The target is the GNAT-family toxin component of a toxin-antitoxin system from Bordetella holmesii.

Target sequence: MSTTQTWRIRALSASDLDTHLTALADVLQACVAGGASVNFLLPYSLQSATAFWRDKVRPGLQDGGVYLLAAWRGDTLEGTVQLDLDTPPNQPHRAEIRKLLVHPRARRQGLARALMLEVMVTCSP

Starting minibinder sequence: NFRKLLFDLAAKFAPPSDKGDPFLRITIDGDDDGKEKTSRNDFYRSPKTNKLILRETADGKVETFESDEPVPQ

In silico complex, binder last:
């Protein structure tokens, strides 16, 4: 197995999300503009992307049960993934992994795989 | 193969329950395998074969895949 890791991947606290909010919004906006998600209306503004992270993601980090992993190449945030283990009682599944986002500039370089491998590490003893 | 990685991850979440509901849902937005659309990947445990079943929904189409081996008990 040969892995040349070009990304640093770590979990973000709610405070970390605040610090990186603009970079997170950029990743989401770029992914939506490229047709990555059918859940958002186009054109998708940076303001809407910022509101998504602040309003829909941040509470889970604060309350627990949700992990947000982010990947940097140097100082540039290029991808995310969320692991939600606090599934509401009315949902049939036990866990959800969502918003596996890879910025278009970082595609086809193994980032999605690297993020998912880190999810596996996060879930393992 | 990225799909194989998803099956490996799902094996870690596979419950003894087979209530017909997905036990793991993975939503991919902008993955690096060249896909242009969001995909939803629901994992089930087959009650008959004890294999993992993946239902992939993308671009209005549903595809089904199975693991090569049953989930260890």
């Amino acid at each position: 197995m040969s892995t040349t890791q070009t990304w640093r991947i770590r979990a973000l606290s709610a405070s970390d999300l605040d610090t990186h909010l603009t970079a997170l919004a950029d990743v989401l906006q770029a992914c939506v503009a490229g047709g990555a998600s059918v859940n958002f209306l186009l054109p998708y503004s940076l303001q809407s992307a910022t509101a998504f992270w602040r309003d829909k993601v941040r509470p889970g980090l604060q309350d627990g049960g949700v992990y947000l992993l982010a990947a940097w190449r140097g100082d540039t945030l290029e991808g995310t993934v969320q692991l939600d283990l606090d599934t509401p009682p009315n949902q049939p599944h036990r866990a959800e992994i969502r918003k596996l986002l890879v910025h278009p500039r970082a595609r086809r370089q193994g980032l999605a795989r690297a993020l998912m491998l880190e999810v596996m590490v996060t879930c393992s003893p | 193969n990225f799909r194989k990685l998803l099956f490996d991850l799902a094996a870690k979440f596979a419950p003894p329950s087979d209530k017909g509901d997905p036990f793991l849902r993975i939503t991919i937005d902008g993955d690096d395998d060249g896909k242009e659309k969001t995909s939803r990947n629901d994992f089930y445990r087959s009650p008959k074969t004890n294999k993992l079943i993946l239902r992939e929904t993308a671009d209005g189409k549903v595809e089904t895949f199975e693991s090569d081996e049953p989930v260890p008990q």

All structures and changes in binding described here are computed predictions, and none has been measured.

## Mutant 1

Problem: Binder loop residues D18 and D21 make no lasting contact with the target. What do D18S and D21E do together?

Solution: Predicted binding is essentially unchanged, so the starting design remains the baseline. S18 stays clear of the target and E21 only grazes target P92, probably too little to matter.

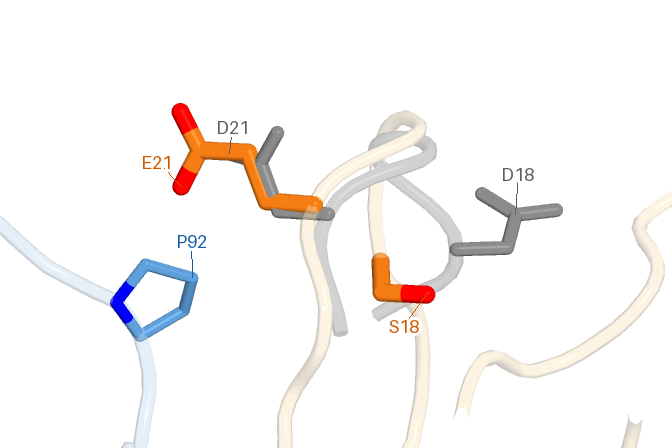
D18S and D21E with target P92, showing old side chains in gray, new ones in orange and target residues in blue. Dashes in these pictures mark polar contacts in a single prediction; only those that persist from model to model count as bonds in the text.

## Mutant 2

Problem: L9, in the binder's first helix, rests against target I97, V119 and M120. How does L9V affect binding?

Solution: It is predicted to improve binding and becomes the baseline. V9 lies against target M116 and M120, and binder F13 gains target L83, while binder D29, D32 and T38 each lose a contact. Valine may let the helix settle differently on this nonpolar surface, though the contacts alone do not explain the gain.

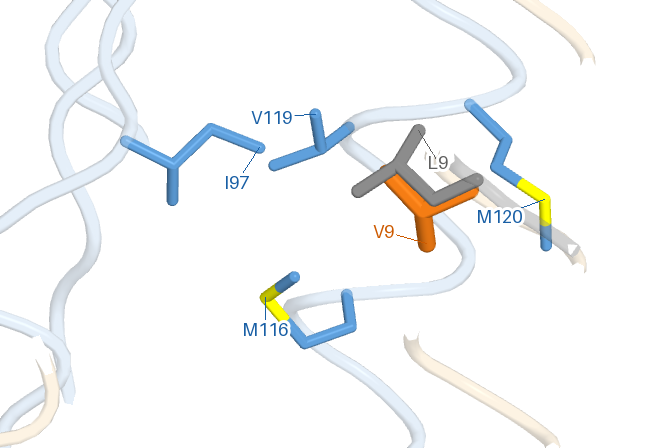
L9V with target I97, M116, V119 and M120.

## Mutant 3

Problem: K12, on the same binder helix, brushes target M120 and S124. What follows from K12S?

Solution: The modelled interaction gets stronger, and K12S joins the baseline. S12 sits against target M120, while binder F13 trades target A95 for S124 and P125. Removing a long, charged side chain may help the helix nestle against the methionine.

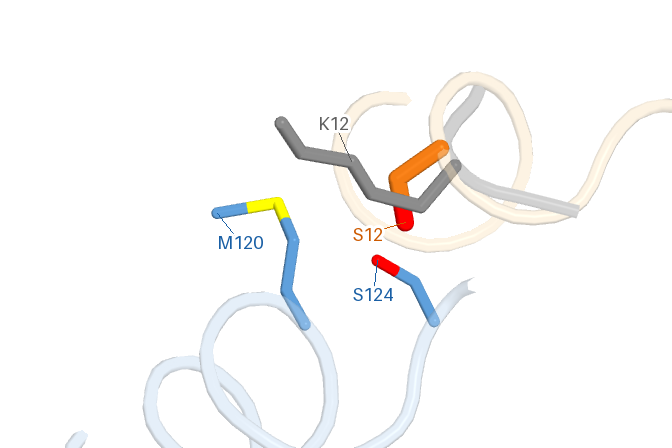
K12S with target M120 and S124.

## Mutant 4

Problem: Binder loop residue D31 makes only slight contact with target R107. What happens with D31A?

Solution: It is predicted to impair binding greatly and is dropped. The binder shifts, A31 skims target A36, L100 and V102, and binder F13 loses target S124 and P125. The aspartate may shape the loop or offer a useful negative charge near the arginine.

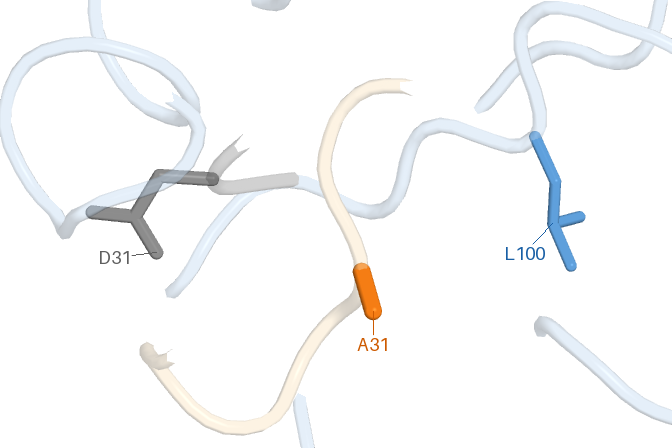
D31A with target L100, the earlier binder overlaid on the mutant's pose.

## Mutant 5

Problem: Binder V9 touches target M116 and M120, and I26, in the binder's first strand, touches target I97 and M116. What do V9Q and I26R do?

Solution: The modelled interaction gets much weaker, and neither is kept. The binder cannot be placed reliably, so its new contacts are unknown. Both mutations bring polar groups to a greasy surface, a likely cost, but their effects cannot be separated.

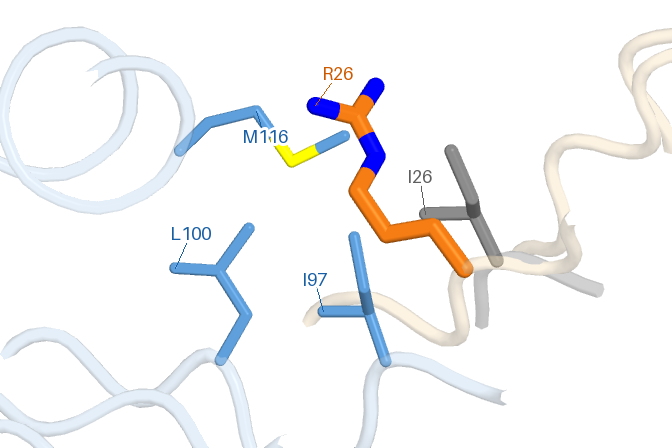
I26R with target I97, L100 and M116.

## Mutant 6

Problem: Binder L5 lies against target R113, M116 and L117, and binder F23 forms a backbone hydrogen bond with target A95. How do L5P and F23L fare?

Solution: The pair is predicted to impair binding severely and is discarded. No trustworthy arrangement of the complex emerges. Proline lacks the backbone NH that a helix uses and could distort this one, although F23L may also contribute.

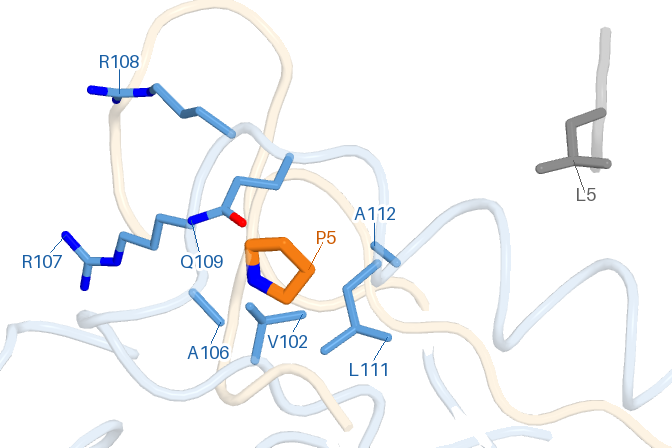
L5P overlaid on the baseline pose, with nearby target residues including R107, R108, L111 and A112.

## Mutant 7

Problem: Binder N1 grazes target R113, and binder D31 grazes target R107. What is the effect of N1G with D31E?

Solution: The modelled interaction is far weaker, and the baseline stands. The binder's position becomes uncertain. Glutamate keeps the charge, so this result and D31A together hint that aspartate's exact shape matters, but N1G could be responsible here.

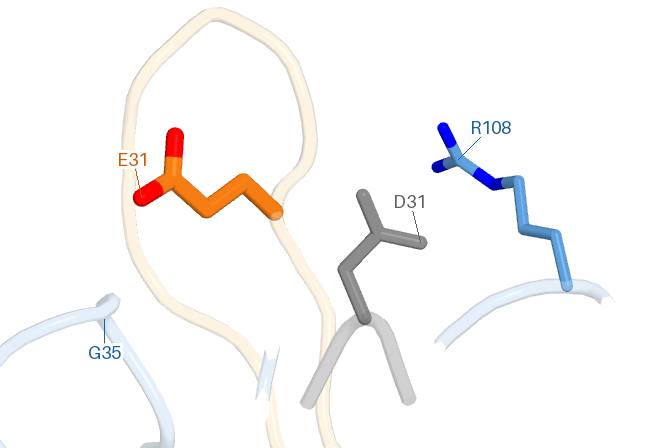
D31E overlaid on the baseline pose, with target G35 and R108.

## Mutant 8

Problem: In the baseline model, binder loop residue T38 hydrogen-bonds to the backbone of target S37. What does T38N do?

Solution: This mutation is predicted to impair binding sharply and is left out. The model gives no dependable placement for the binder. Asparagine also forms hydrogen bonds, but its different reach and shape may not suit this spot or the binder's own fold.

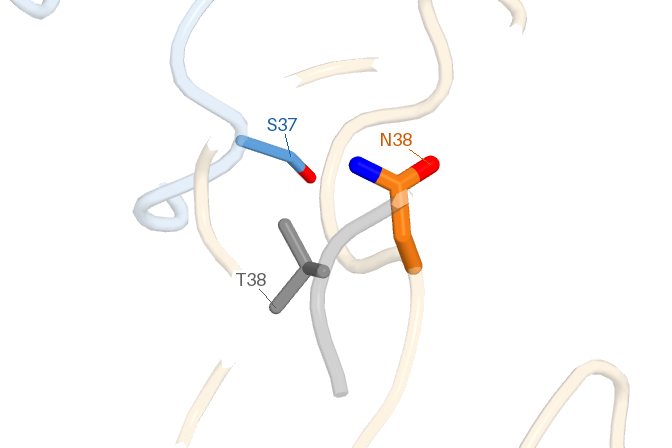
T38N overlaid on the baseline pose, with target S37.

## Mutant 9

Problem: Binder V9 contacts target M116 and M120. What comes of V9W?

Solution: The modelled interaction is about as strong as before, so valine stays. W9 reaches target L83, A95, I97 and M120 and hydrogen-bonds to S124. The binder shifts: its L5 exchanges target M116 and L117 for M120, its S12 loses M120, and its F13 gains L85 and H93. The site seems to accept a large ring, with gains and losses cancelling.

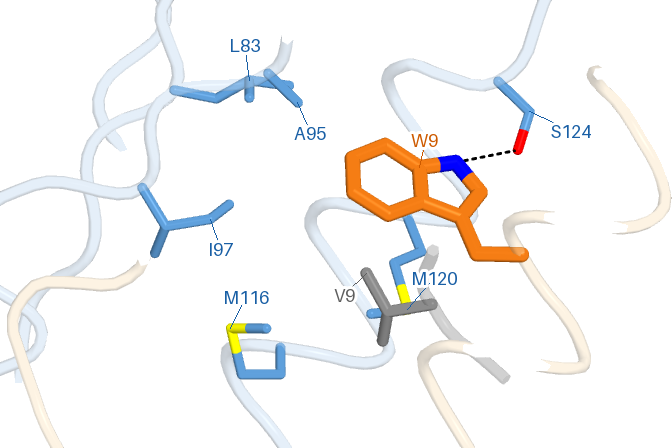
V9W with target L83, A95, I97, M116, M120 and S124.

## Mutant 10

Problem: Binder D21 has no persistent target contact, while binder I26 rests on target I97 and M116. What do D21E and I26T do together?

Solution: The modelled interaction weakens greatly, and both are rejected. E21 remains out of contact, and T26 keeps target I97 but loses M116. Binder S12 loses target M120, and binder F13 exchanges target S124 and P125 for A95. Since D21E was tolerated in the first mutant, the likelier cause is the smaller, more polar threonine at a hydrophobic site.

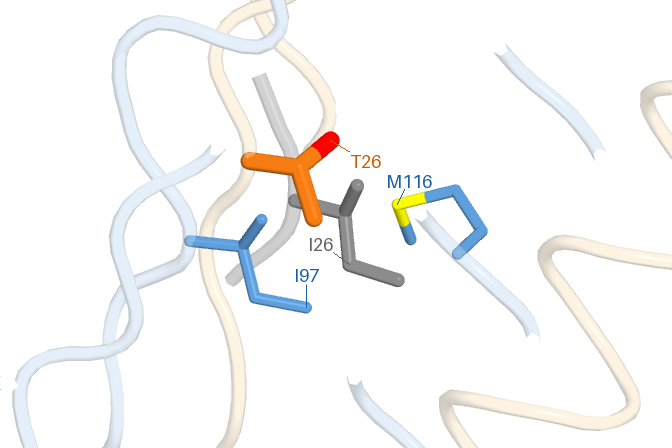
I26T with target I97 and M116.

## Mutant 11

Problem: Binder loop residue P16 stays off the target, while binder strand residue T27 touches target R98 and forms a backbone hydrogen bond with target I97. How does P16Q with T27I perform?

Solution: Together they are predicted to improve binding, and both enter the baseline. Q16 makes no lasting contact. I27 keeps both interactions and adds target E96, and binder D32 meets target G34. Isoleucine suits strands and may cover the nonpolar stems of the target's E96 and R98, but neither mutation is tested alone.

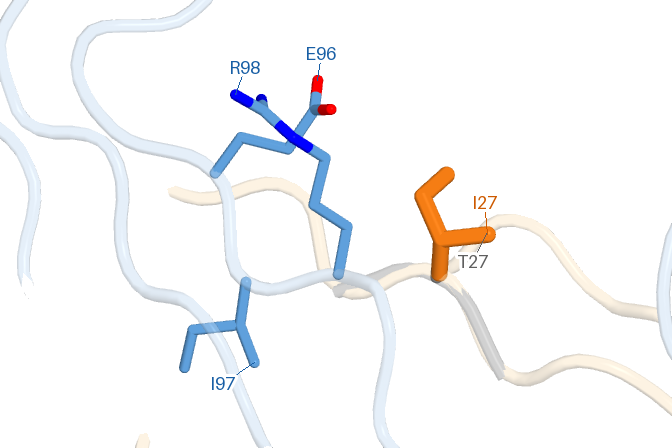
T27I with target E96, I97 and R98.

## Mutant 12

Problem: In the binder's first helix, K4 has no regular target contact and D8 just reaches target M120. What happens with K4E and D8E?

Solution: They are predicted to impair binding heavily and are not retained. The new residues' contacts match the old ones, though binder S12 loses target M120, D32 loses target G34 and F2 gains target M116. These changes do not clearly explain the drop. Swapping a positive charge for a negative one might unsettle the helix.

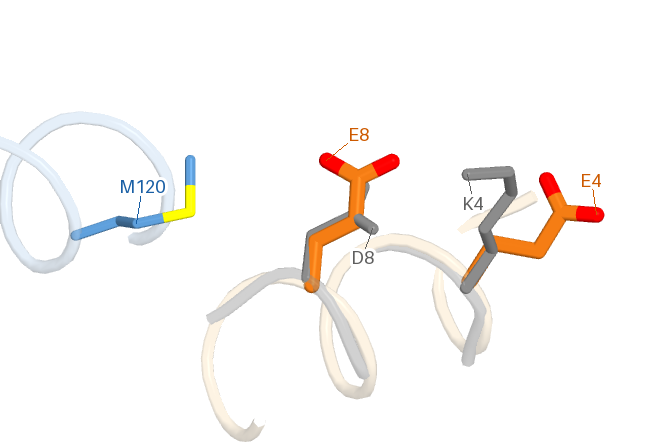
K4E and D8E with target M120.

## Mutant 13

Problem: Binder F2, at the start of the helix, lightly touches target L100, A112, R113 and M116. What does F2V do?

Solution: The modelled interaction becomes much weaker, so phenylalanine stays. V2 holds no consistent target contact, and binder D32 loses target G34. The ring probably covers a mostly nonpolar patch that valine cannot reach.

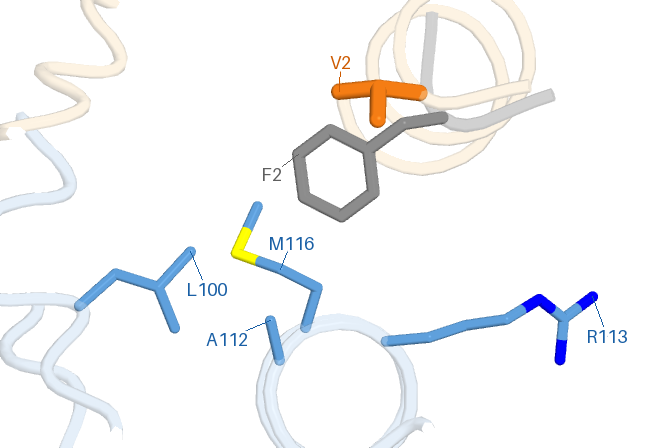
F2V with target L100, A112, R113 and M116.

## Mutant 14

Problem: Binder L6 brushes target M116, and binder F13 lies against target L83, V119, C123 and S124. What follows from L6V and F13L?

Solution: The pair is predicted to impair binding markedly and is set aside. V6 still brushes target M116, but L13 keeps only C123. Binder F2 gains target M116, and D32 loses target G34. Leucine probably underfills the ring's site, though L6V could also disturb the binder's packing.

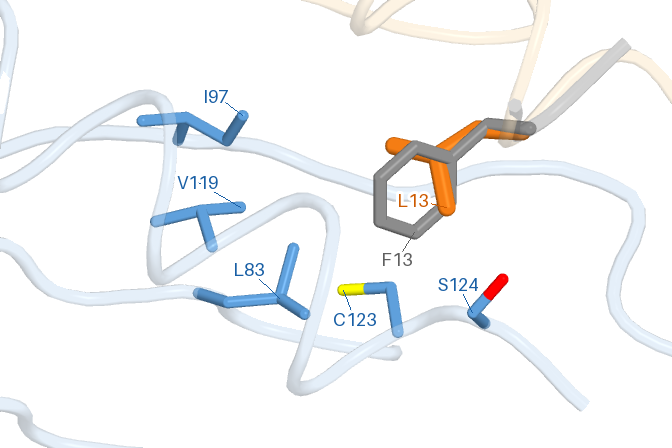
F13L with target L83, I97, V119, C123 and S124.

## Mutant 15

Problem: In a binder loop, D29 touches target A36, and G30 skims target G35 and A36. What do D29F and G30F do?

Solution: The modelled interaction gets weaker, and the baseline is unchanged. F29 meets target C31, while F30 finds no stable partner. Binder D31 gains a salt bridge with target R107, but D32 loses target G34. Two bulky rings may fit poorly in a loop that uses glycine's flexibility.

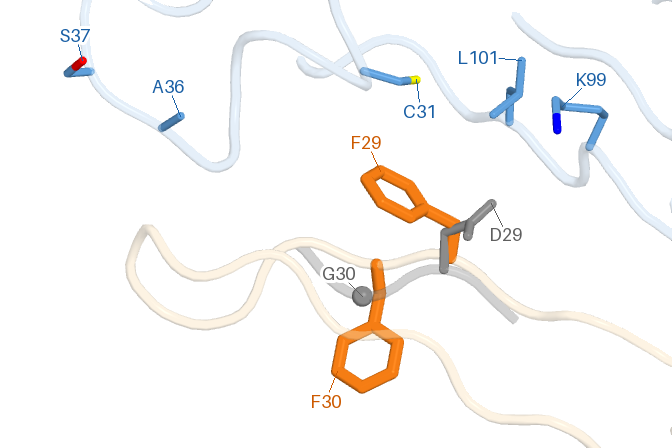
D29F and G30F with target C31, A36, S37, K99 and L101.

## Mutant 16

Problem: Binder strand residue L24 rests on target A95 and I97, and binder G30 skims target G35 and A36. How do L24F and G30S fare?

Solution: They are predicted to impair binding by a wide margin, and neither is adopted. F24 adds target L83, while S30 touches target L101 and hydrogen-bonds to the backbones of L100 and V102. However, the binder shifts, its F23 loses the backbone bond to target A95, and its D32 loses target G34. Either mutation may pull the paired strands out of line, outweighing the added contacts.

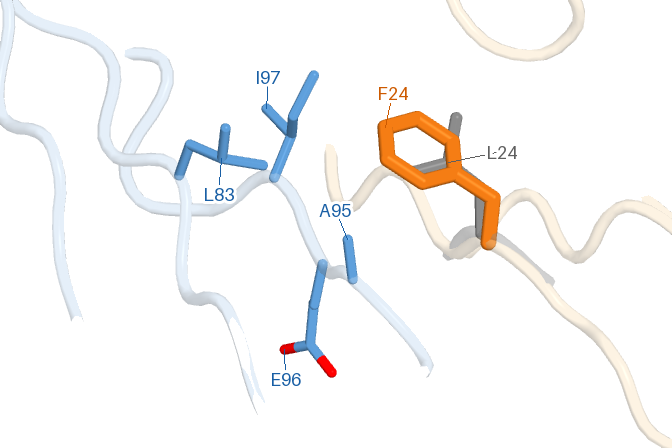
L24F with target L83, A95, E96 and I97.

## The final design

The best design is mutant 11, carrying L9V, K12S, P16Q and T27I. Its interface is modelled with confidence, and it is predicted to bind much more strongly than the starting design.

Final sequence: NFRKLLFDVAASFAPQSDKGDPFLRIIIDGDDDGKEKTSRNDFYRSPKTNKLILRETADGKVETFESDEPVPQ

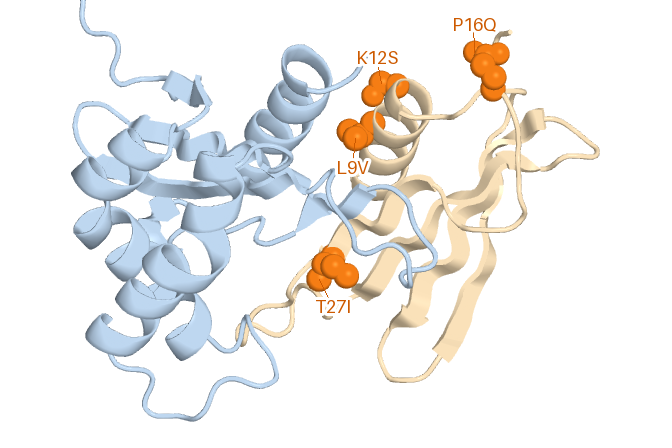
The final complex, with the target in pale blue, the binder in pale orange and side chains that differ from the start as orange spheres.

## What this target wants

The predictions favor a binder strand that pairs with the target's strand, through backbone hydrogen bonds from binder positions 23, 25 and 27 to target A95 and I97. Aliphatic side chains at binder 24 and 26 cover target A95, I97 and M116, and isoleucine at 27 appears to suit target E96 and R98.

They also favor a largely hydrophobic helix face against the target's surface from R113 to S124. On the binder, that means phenylalanine at 2 and 13, leucine at 5, valine or tryptophan at 9, and a small serine at 12. In the binder's loops, D31 and T38 are best kept despite their sparse contacts, whereas 18 and 21 seem more tolerant.

The models argue against shrinking the ring at binder position 2. Less certainly, because these changes come in pairs, they also disfavor a smaller residue at 13, polar residues at 9 or 26, proline at 5, replacing glycine at 30, and the K4E and D8E combination. Extra contacts bring no predicted gain in these mutants when the binder shifts to make them.